Substitutions in a Minibinder Against a DUF1801 Protein

The target is a bacterial DUF1801 domain-containing protein.

Target sequence: MSNAKIQTVPTTANVLEFLAQLENDRQRHDSETLIELMRKISGEPPVMWGPAIIGFGSYHYKYESGREGDMPRIAFSPRKGKLTLYLTDDATKYPDIRERLGKHTISKVCLYINKLADIDLKVLEELVETAYKDVSTNQTN

Starting minibinder: DDEKIREIEARLADLDPLDSFLFFEIVAEEEMKGKNLKEIVRRAAAFYKKKGEKEVEKILEEFLAEN

Backbone model:
Amino acid sequence: MSNAKIQTVPTTANVLEFLAQLENDRQRHDSETLIELMRKISGEPPVMWGPAIIGFGSYHYKYESGREGDMPRIAFSPRKGKLTLYLTDDATKYPDIRERLGKHTISKVCLYINKLADIDLKVLEELVETAYKDVSTNQTN
Amino acid sequence: DDEKIREIEARLADLDPLDSFLFFEIVAEEEMKGKNLKEIVRRAAAFYKKKGEKEVEKILEEFLAEN
């Protein structure tokens, strides 16, 4: 009986279900592109962090209060009409790469993009790879 | 709304990047439920109150008082 199942890891299956729920085809396709890019760079499978964030890799963190938690090494969320990327604990880093990226805005830790068509994907790959390899990115102290 | 979320995120990240990430988890979850910005921030304040994060709670309460 030839029944070689390709079993989706439960976490990966949850990602596929999430993508299927996106009403915007552009956002779904952009998310698929980001997943492939981040999976390639991290070597990690995509994992849902809560109901709307897709993360790659993880690290354990302990609050000063003694409370503990896990965080993805890199992640993104295809929020309503845009993409929010979590690549670093300081999104002001790498200005020489970001100036070549295309249209985006930043906060302290997040990079905001309306759509991947606004950016140069090769530059985004450079930014994500640089941030992922920078061990200090995941340690604020 | 997006600008205000970014402002809150930046203040939380100045304290601890973990708090900024946890805030984004709450934002993403509550947006899927159709909640507005004030409802989202109120939910986040309750979360951090239960966790004992007084500085984070204060930032969120200040936002609610101003808006």

All structures and changes in binding described here are computed predictions, not measurements.

1. The first variant is D16E/E31R/K51E. In the binder, loop residue Asp16 rests against target Tyr63, Glu31 in helix 2 forms a salt bridge with target Arg79, and Lys51 in helix 3 has no stable partner. Predicted affinity is lower, so the starting design stays. The variant cannot be placed reliably on the target. Repulsion between the new Arg31 and target Arg79 is one possible cause.

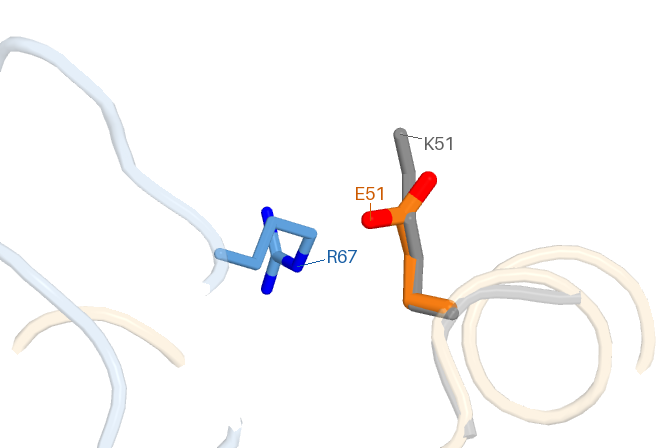
K51E near target Arg67, overlaid on the earlier design's pose, with the old side chain gray, the new one orange and target residues blue. Only one of the repeated predictions is pictured each time, with dashes for its possible hydrogen bonds; the discussion ignores those that don't recur across predictions.

2. D2E/A10S/L18H alters helices 1 and 2. Binder Asp2 pairs with target Arg79 and Lys82, Ala10 grazes target Lys108, and Leu18 lies against target Tyr61, Tyr63 and Met71. Predicted affinity is higher, making this the best design so far. Glu2 keeps only the Arg79 bridge, while Ser10 hydrogen-bonds to the Lys108 backbone. His18 retains leucine's contacts and adds hydrogen bonds to target Tyr59 and Tyr63. These polar links may help, though their contributions cannot be separated.

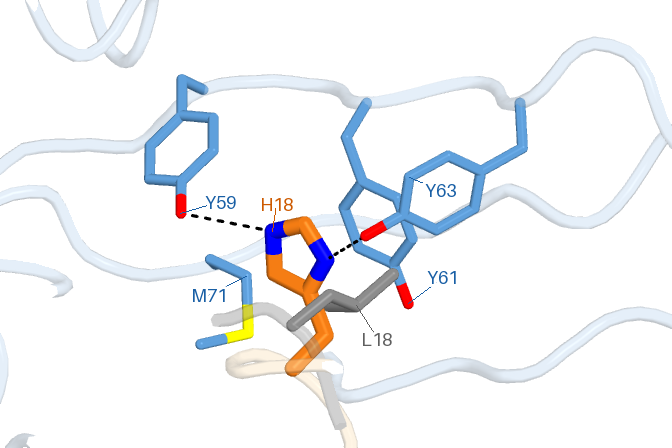
L18H with target Tyr59, Tyr61, Tyr63 and Met71.

3. F24E/E31R/M32I falls entirely in helix 2. Binder Phe24 covers target Ile53, Ser77, Arg79 and Thr84, Glu31 pairs with Arg79, and Met32 touches target Phe18 and Ala52. Predicted affinity is much lower, and variant 2 stands. No dependable complex emerges. Burying a carboxylate in place of an aromatic ring is probably costly, as may be the charge reversal at position 31.

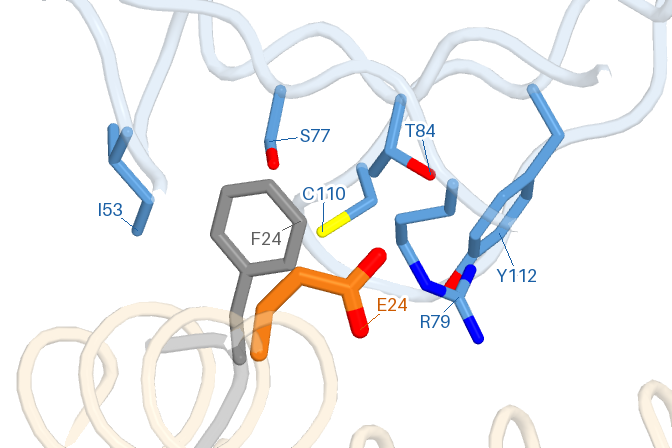
F24E overlaid on the earlier design's pose, with target Ile53, Ser77, Arg79 and Thr84.

4. E2D/S20D/E53D introduces three aspartates. Binder Glu2 bridges to target Arg79, Ser20 in helix 2 brushes target Val109, and loop residue Glu53 contacts target Ile6 and pairs with target Arg67. The variant has lower predicted affinity and is dropped. Asp2 switches to target Lys82, Asp20 presses on Val109, and Asp53 hardly reaches Arg67. The lost Arg67 bridge and a charge set against valine could both contribute.

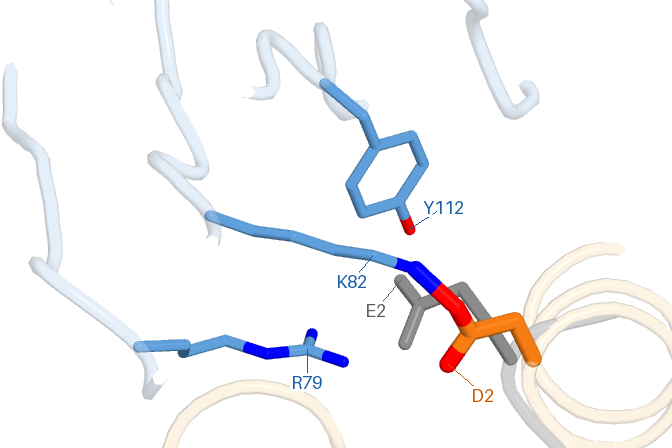
E2D with target Arg79, Lys82 and Tyr112.

5. Next comes F21Q/E25S/E53L. In helix 2, binder Phe21 nestles among target Thr8, Ile53, Met71, Pro72 and Tyr86, while Glu25 touches Ile53 and hydrogen-bonds to the target's Gly50 backbone. Binder Glu53 pairs with target Arg67. Predicted affinity is lower, leaving variant 2 in place. Gln21 reaches only Met71 and Tyr86, Ser25 makes glancing contacts, and Leu53 meets Arg67 without a complementary charge. Poorer filling of the largely nonpolar site around position 21 is a plausible factor.

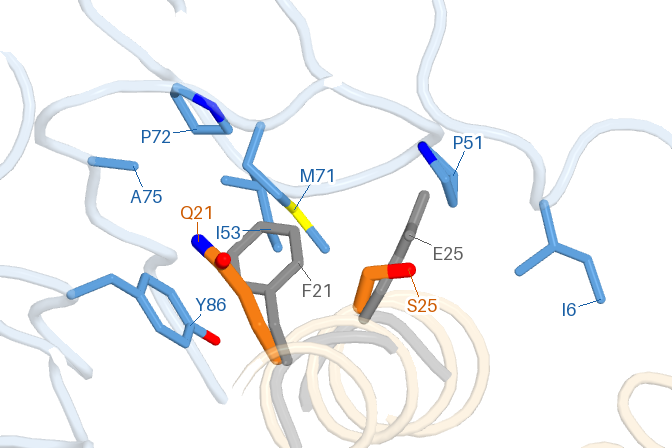
F21Q and E25S with target Pro51, Ile53, Met71, Pro72 and Tyr86.

6. D16E is tested alone. Binder Asp16 now hydrogen-bonds to target Tyr63 and forms a salt bridge with target Arg67. Lengthening it gives lower predicted affinity, so aspartate stays. Glu16 keeps the bridge but loses the hydrogen bond, and binder Glu25 loses its bond to target Gly50. Since charge is unchanged, the extra methylene probably fits this loop less well.

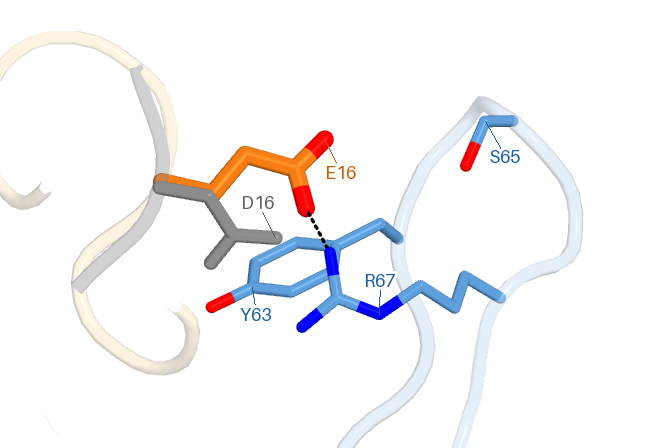
D16E with target Tyr63, Ser65 and Arg67.

7. I5W/E29I replaces binder Ile5 in helix 1, which skims target Arg79, and Glu29 in helix 2, which rests on target Pro51. Predicted affinity is far lower, and neither substitution is kept. The binding pose is uncertain, and the sparse original contacts do not explain so large a loss.

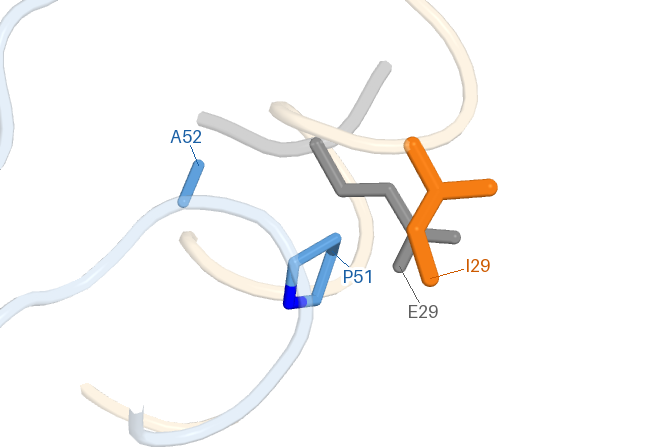
E29I with target Pro51 and Ala52.

8. A13G removes a methyl group in helix 1 that lies against target Lys108. Predicted affinity is higher, and this becomes the best design so far. Gly13 only brushes target Lys108 and Val109, but binder Ser10 and Ser20 now pack against those two residues, respectively. Glycine usually destabilizes a helix, yet here it may let neighboring residues settle closer to the target loop.

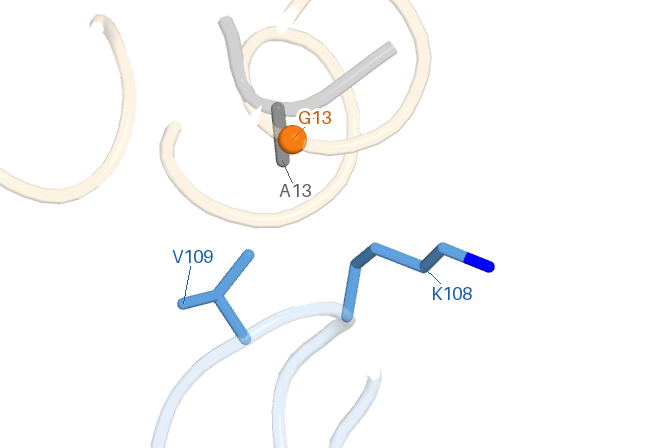
A13G with target Lys108 and Val109.

9. D16T/D19Q/F24M replaces two acids and an aromatic ring. Binder Asp16 and Asp19 both pair with target Arg67, and Asp16 also bonds to target Tyr63. Phe24 contacts target Ile53, Ser77, Arg79, Thr84 and Cys110. Predicted affinity is about the same, so variant 8 remains. Both salt bridges and the Tyr63 bond disappear, while Met24 lies against target Arg79 and Tyr86. New contacts from binder Glu9 and Pro17 around target Val109 may compensate, or the bridges may contribute little.

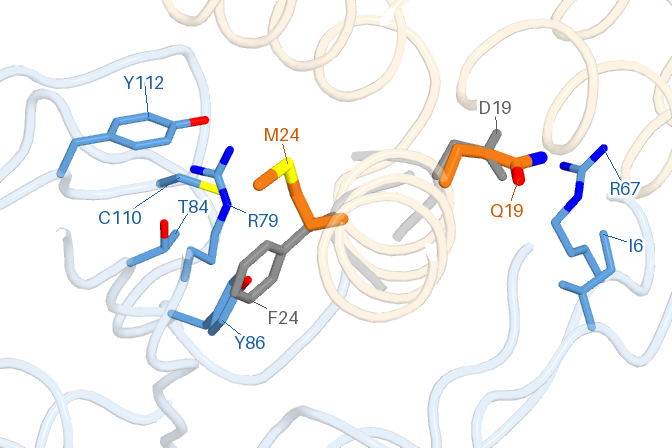
F24M and D19Q with target Ile6, Arg67, Arg79 and Tyr86.

10. R6Q/K51R/K54T spans three helices. Binder Arg6 in helix 1 lies on target Thr105 and Tyr112, Lys51 sits near the like-charged target Arg67, and Lys54 in helix 4 has no regular contact. With higher predicted affinity, this variant becomes the best design so far. Gln6 hydrogen-bonds to Thr105 and still touches Tyr112. Arg51 remains near Arg67, and Thr54 gains no partner. The new bond may help, as may reduced positive charge opposite a surface rich in lysine and arginine.

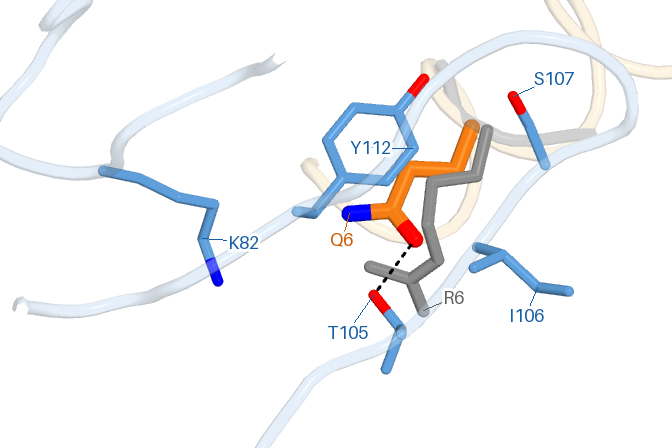
R6Q with target Lys82, Thr105, Ser107 and Tyr112.

11. E25D shortens the binder glutamate that rests on target Ile53. Predicted affinity is much lower, and glutamate is retained. Asp25 still touches Ile53 and gains a hydrogen bond to target Thr8, while binder Gln6 loses its bond to target Thr105. These contacts hardly account for the size of the drop. Glutamate's reach, or its greater helix propensity, may matter.

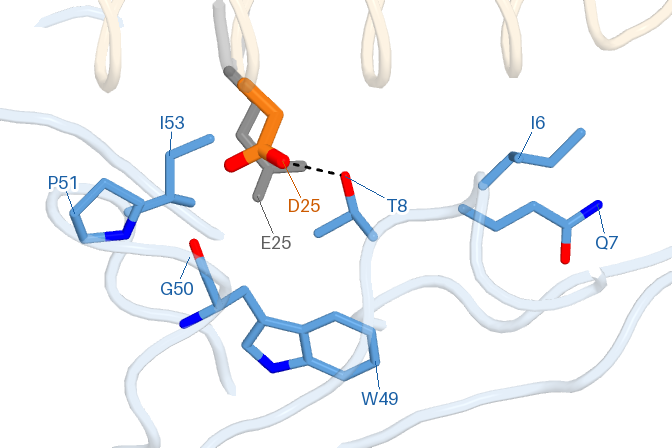
E25D with target Thr8, Gly50, Pro51 and Ile53.

12. In S10H/E31Y, both positions receive rings. Binder Ser10 touches target Ser107 and bonds to the target's Lys108 backbone, while Glu31 pairs with target Arg79 and contacts Lys80. Predicted affinity is lower, so variant 10 holds. The binder shifts, His10 keeps only the Ser107 contact, and Tyr31 finds no lasting partner. Losing polar anchors on two helices probably outweighs a new bridge from binder Glu9 to Arg79.

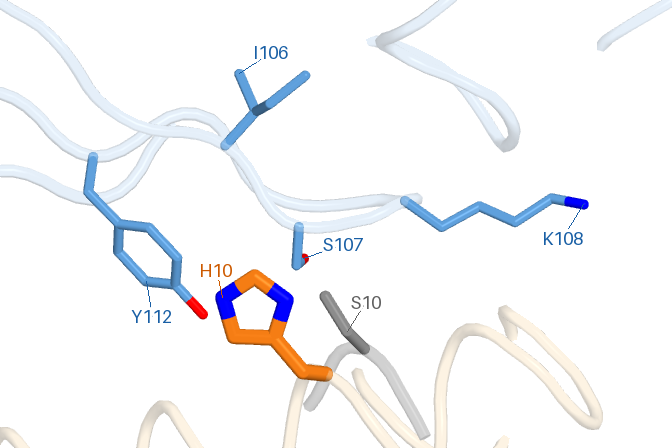
S10H with target Ser107, Lys108 and Tyr112.

13. E9P/P17A/F24L changes binder Glu9 in helix 1, which hydrogen-bonds to target Tyr112, and Pro17 at the start of helix 2, which touches target Asp89. It also replaces Phe24, seated on target Ile53, Ser77, Thr84 and Cys110. Far lower predicted affinity rules the variant out. No reliable pose is found. Proline lacks a backbone amide hydrogen and may disrupt helix 1, although the other substitutions could share the blame.

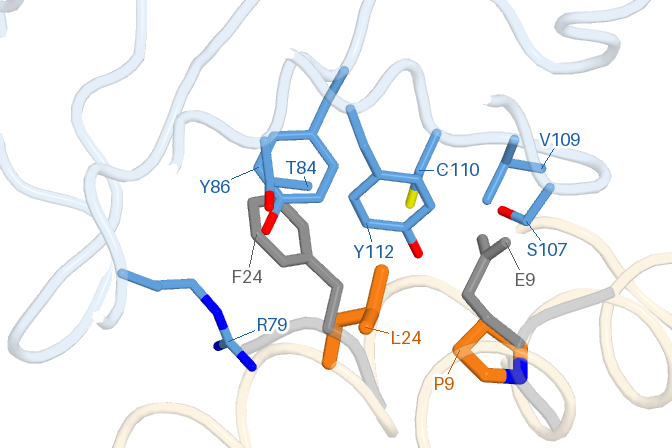
F24L and E9P with target Thr84, Ser107, Cys110 and Tyr112.

14. The next variant is G13Q/P17M/H18F. Binder Gly13 skims target Lys108 and Val109, and Pro17 meets target Asp89. His18 bonds to target Tyr59 and Tyr63 and contacts Tyr61 and Met71. Predicted affinity is again much lower, and variant 10 stays. The complex cannot be modelled with confidence. All three side chains grow, so crowding is plausible, particularly at position 13, where glycine outperforms alanine.

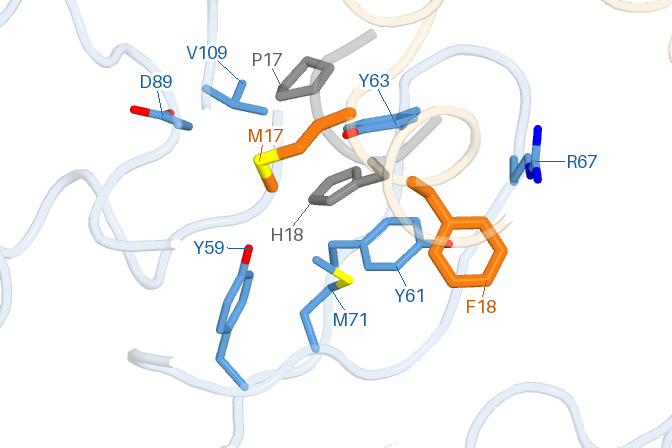
H18F and P17M with target Tyr59, Tyr61, Tyr63, Met71 and Asp89.

15. Q6L/A28L introduces two leucines. Binder Gln6 bonds to target Thr105 and touches Tyr112, while Ala28 in helix 2 lightly contacts target Ala52, Ser77 and Arg79. The pair gives far lower predicted affinity and is discarded. Leu6 keeps the Tyr112 contact but cannot make the hydrogen bond. Leu28 presses on target Ala52, Ile53 and Arg79, and binder Phe24 loses target Ile53 and Ser77. The added bulk may push Phe24 out of position.

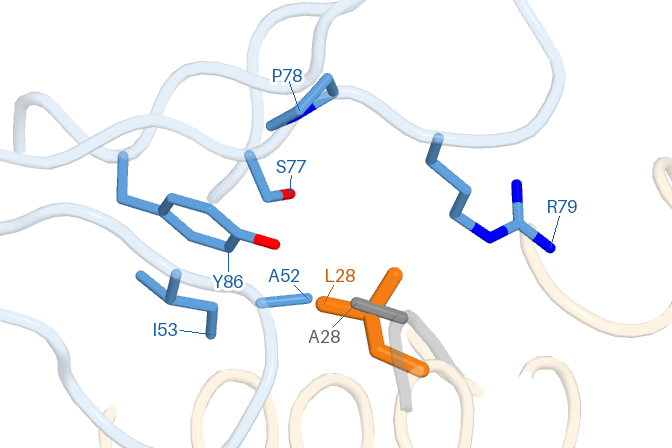
A28L with target Ala52, Ile53, Ser77 and Arg79.

16. D14S/H18G replaces binder Asp14 in helix 1, which grazes target Lys108, and His18, which sits among target Tyr59, Tyr61, Tyr63 and Met71. Predicted affinity is higher, giving a new best design so far. Ser14 remains peripheral, while the Gly18 backbone hydrogen-bonds to Tyr61. Binder Asp16 gives up its Tyr63 bond for bonds to Tyr61 and the target's Glu64 backbone, and both Asp16 and Asp19 release target Arg67. Removing the ring may permit this rearrangement, though neither substitution is tested alone.

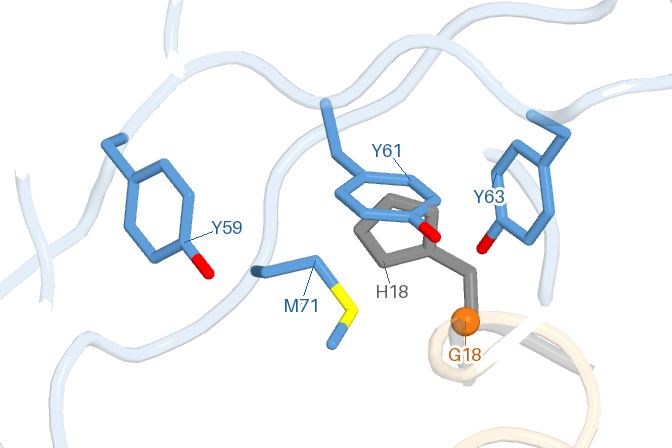
H18G with target Tyr59, Tyr61, Tyr63 and Met71.

17. E9K/F47P alters binder Glu9, now hydrogen-bonded to target Ser107 and Tyr112 and touching Cys110, and Phe47 in helix 3, which lies against target Asn3. Predicted affinity is much lower, so both original residues stay. The pose is unresolved. Lysine cannot accept glutamate's hydrogen bonds and proline may break helix 3, so either could be responsible.

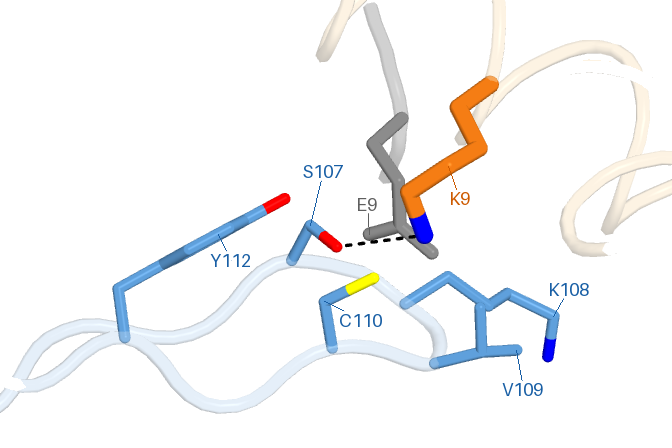
E9K with target Ser107, Cys110 and Tyr112.

The best design overall is variant 16, carrying D2E/R6Q/A10S/A13G/D14S/L18G/K51R/K54T. Its interface is modelled confidently, and its predicted affinity is far higher than that of the starting design.

Final minibinder: DEEKIQEIESRLGSLDPGDSFLFFEIVAEEEMKGKNLKEIVRRAAAFYKKRGETEVEKILEEFLAEN

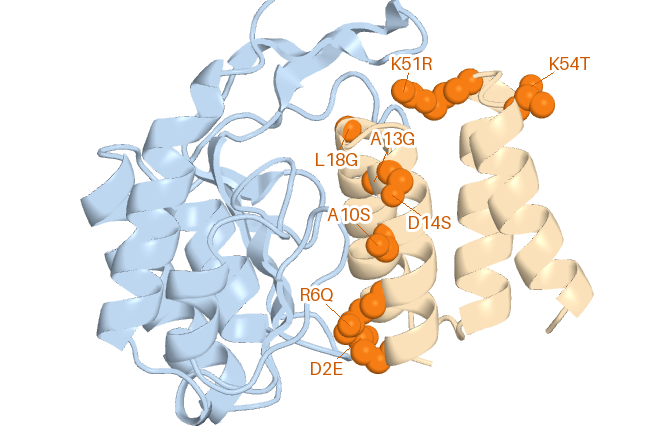
The final complex, with the target pale blue, the binder pale orange and side chains that differ from the start as orange spheres.

The predictions favor a binder whose helix 2 supplies a hydrophobic center, with Phe21 against target Ile53, Met71, Pro72 and Tyr86, Phe24 beside it, and Met32 on target Phe18 and Ala52. Methionine at position 24 appears tolerable in one combination. Around this center, they favor binder Glu2 and Glu31 opposite target Arg79, and hydrogen-bonding Gln6, Glu9 and Ser10 facing target Thr105, Ser107, Lys108 and Tyr112. Small residues suit the close approaches: Gly13 near target Lys108, Gly18 near target Tyr61, and probably Ala28.

Single substitutions give the clearest predicted preferences: glycine over alanine at binder position 13, aspartate over glutamate at 16, and glutamate over aspartate at 25. Combined substitutions suggest, less firmly, avoiding prolines within helices, positive charge at 9 or 31, polar replacements for Phe21 and Phe24, and added bulk at 10, 13 or 28.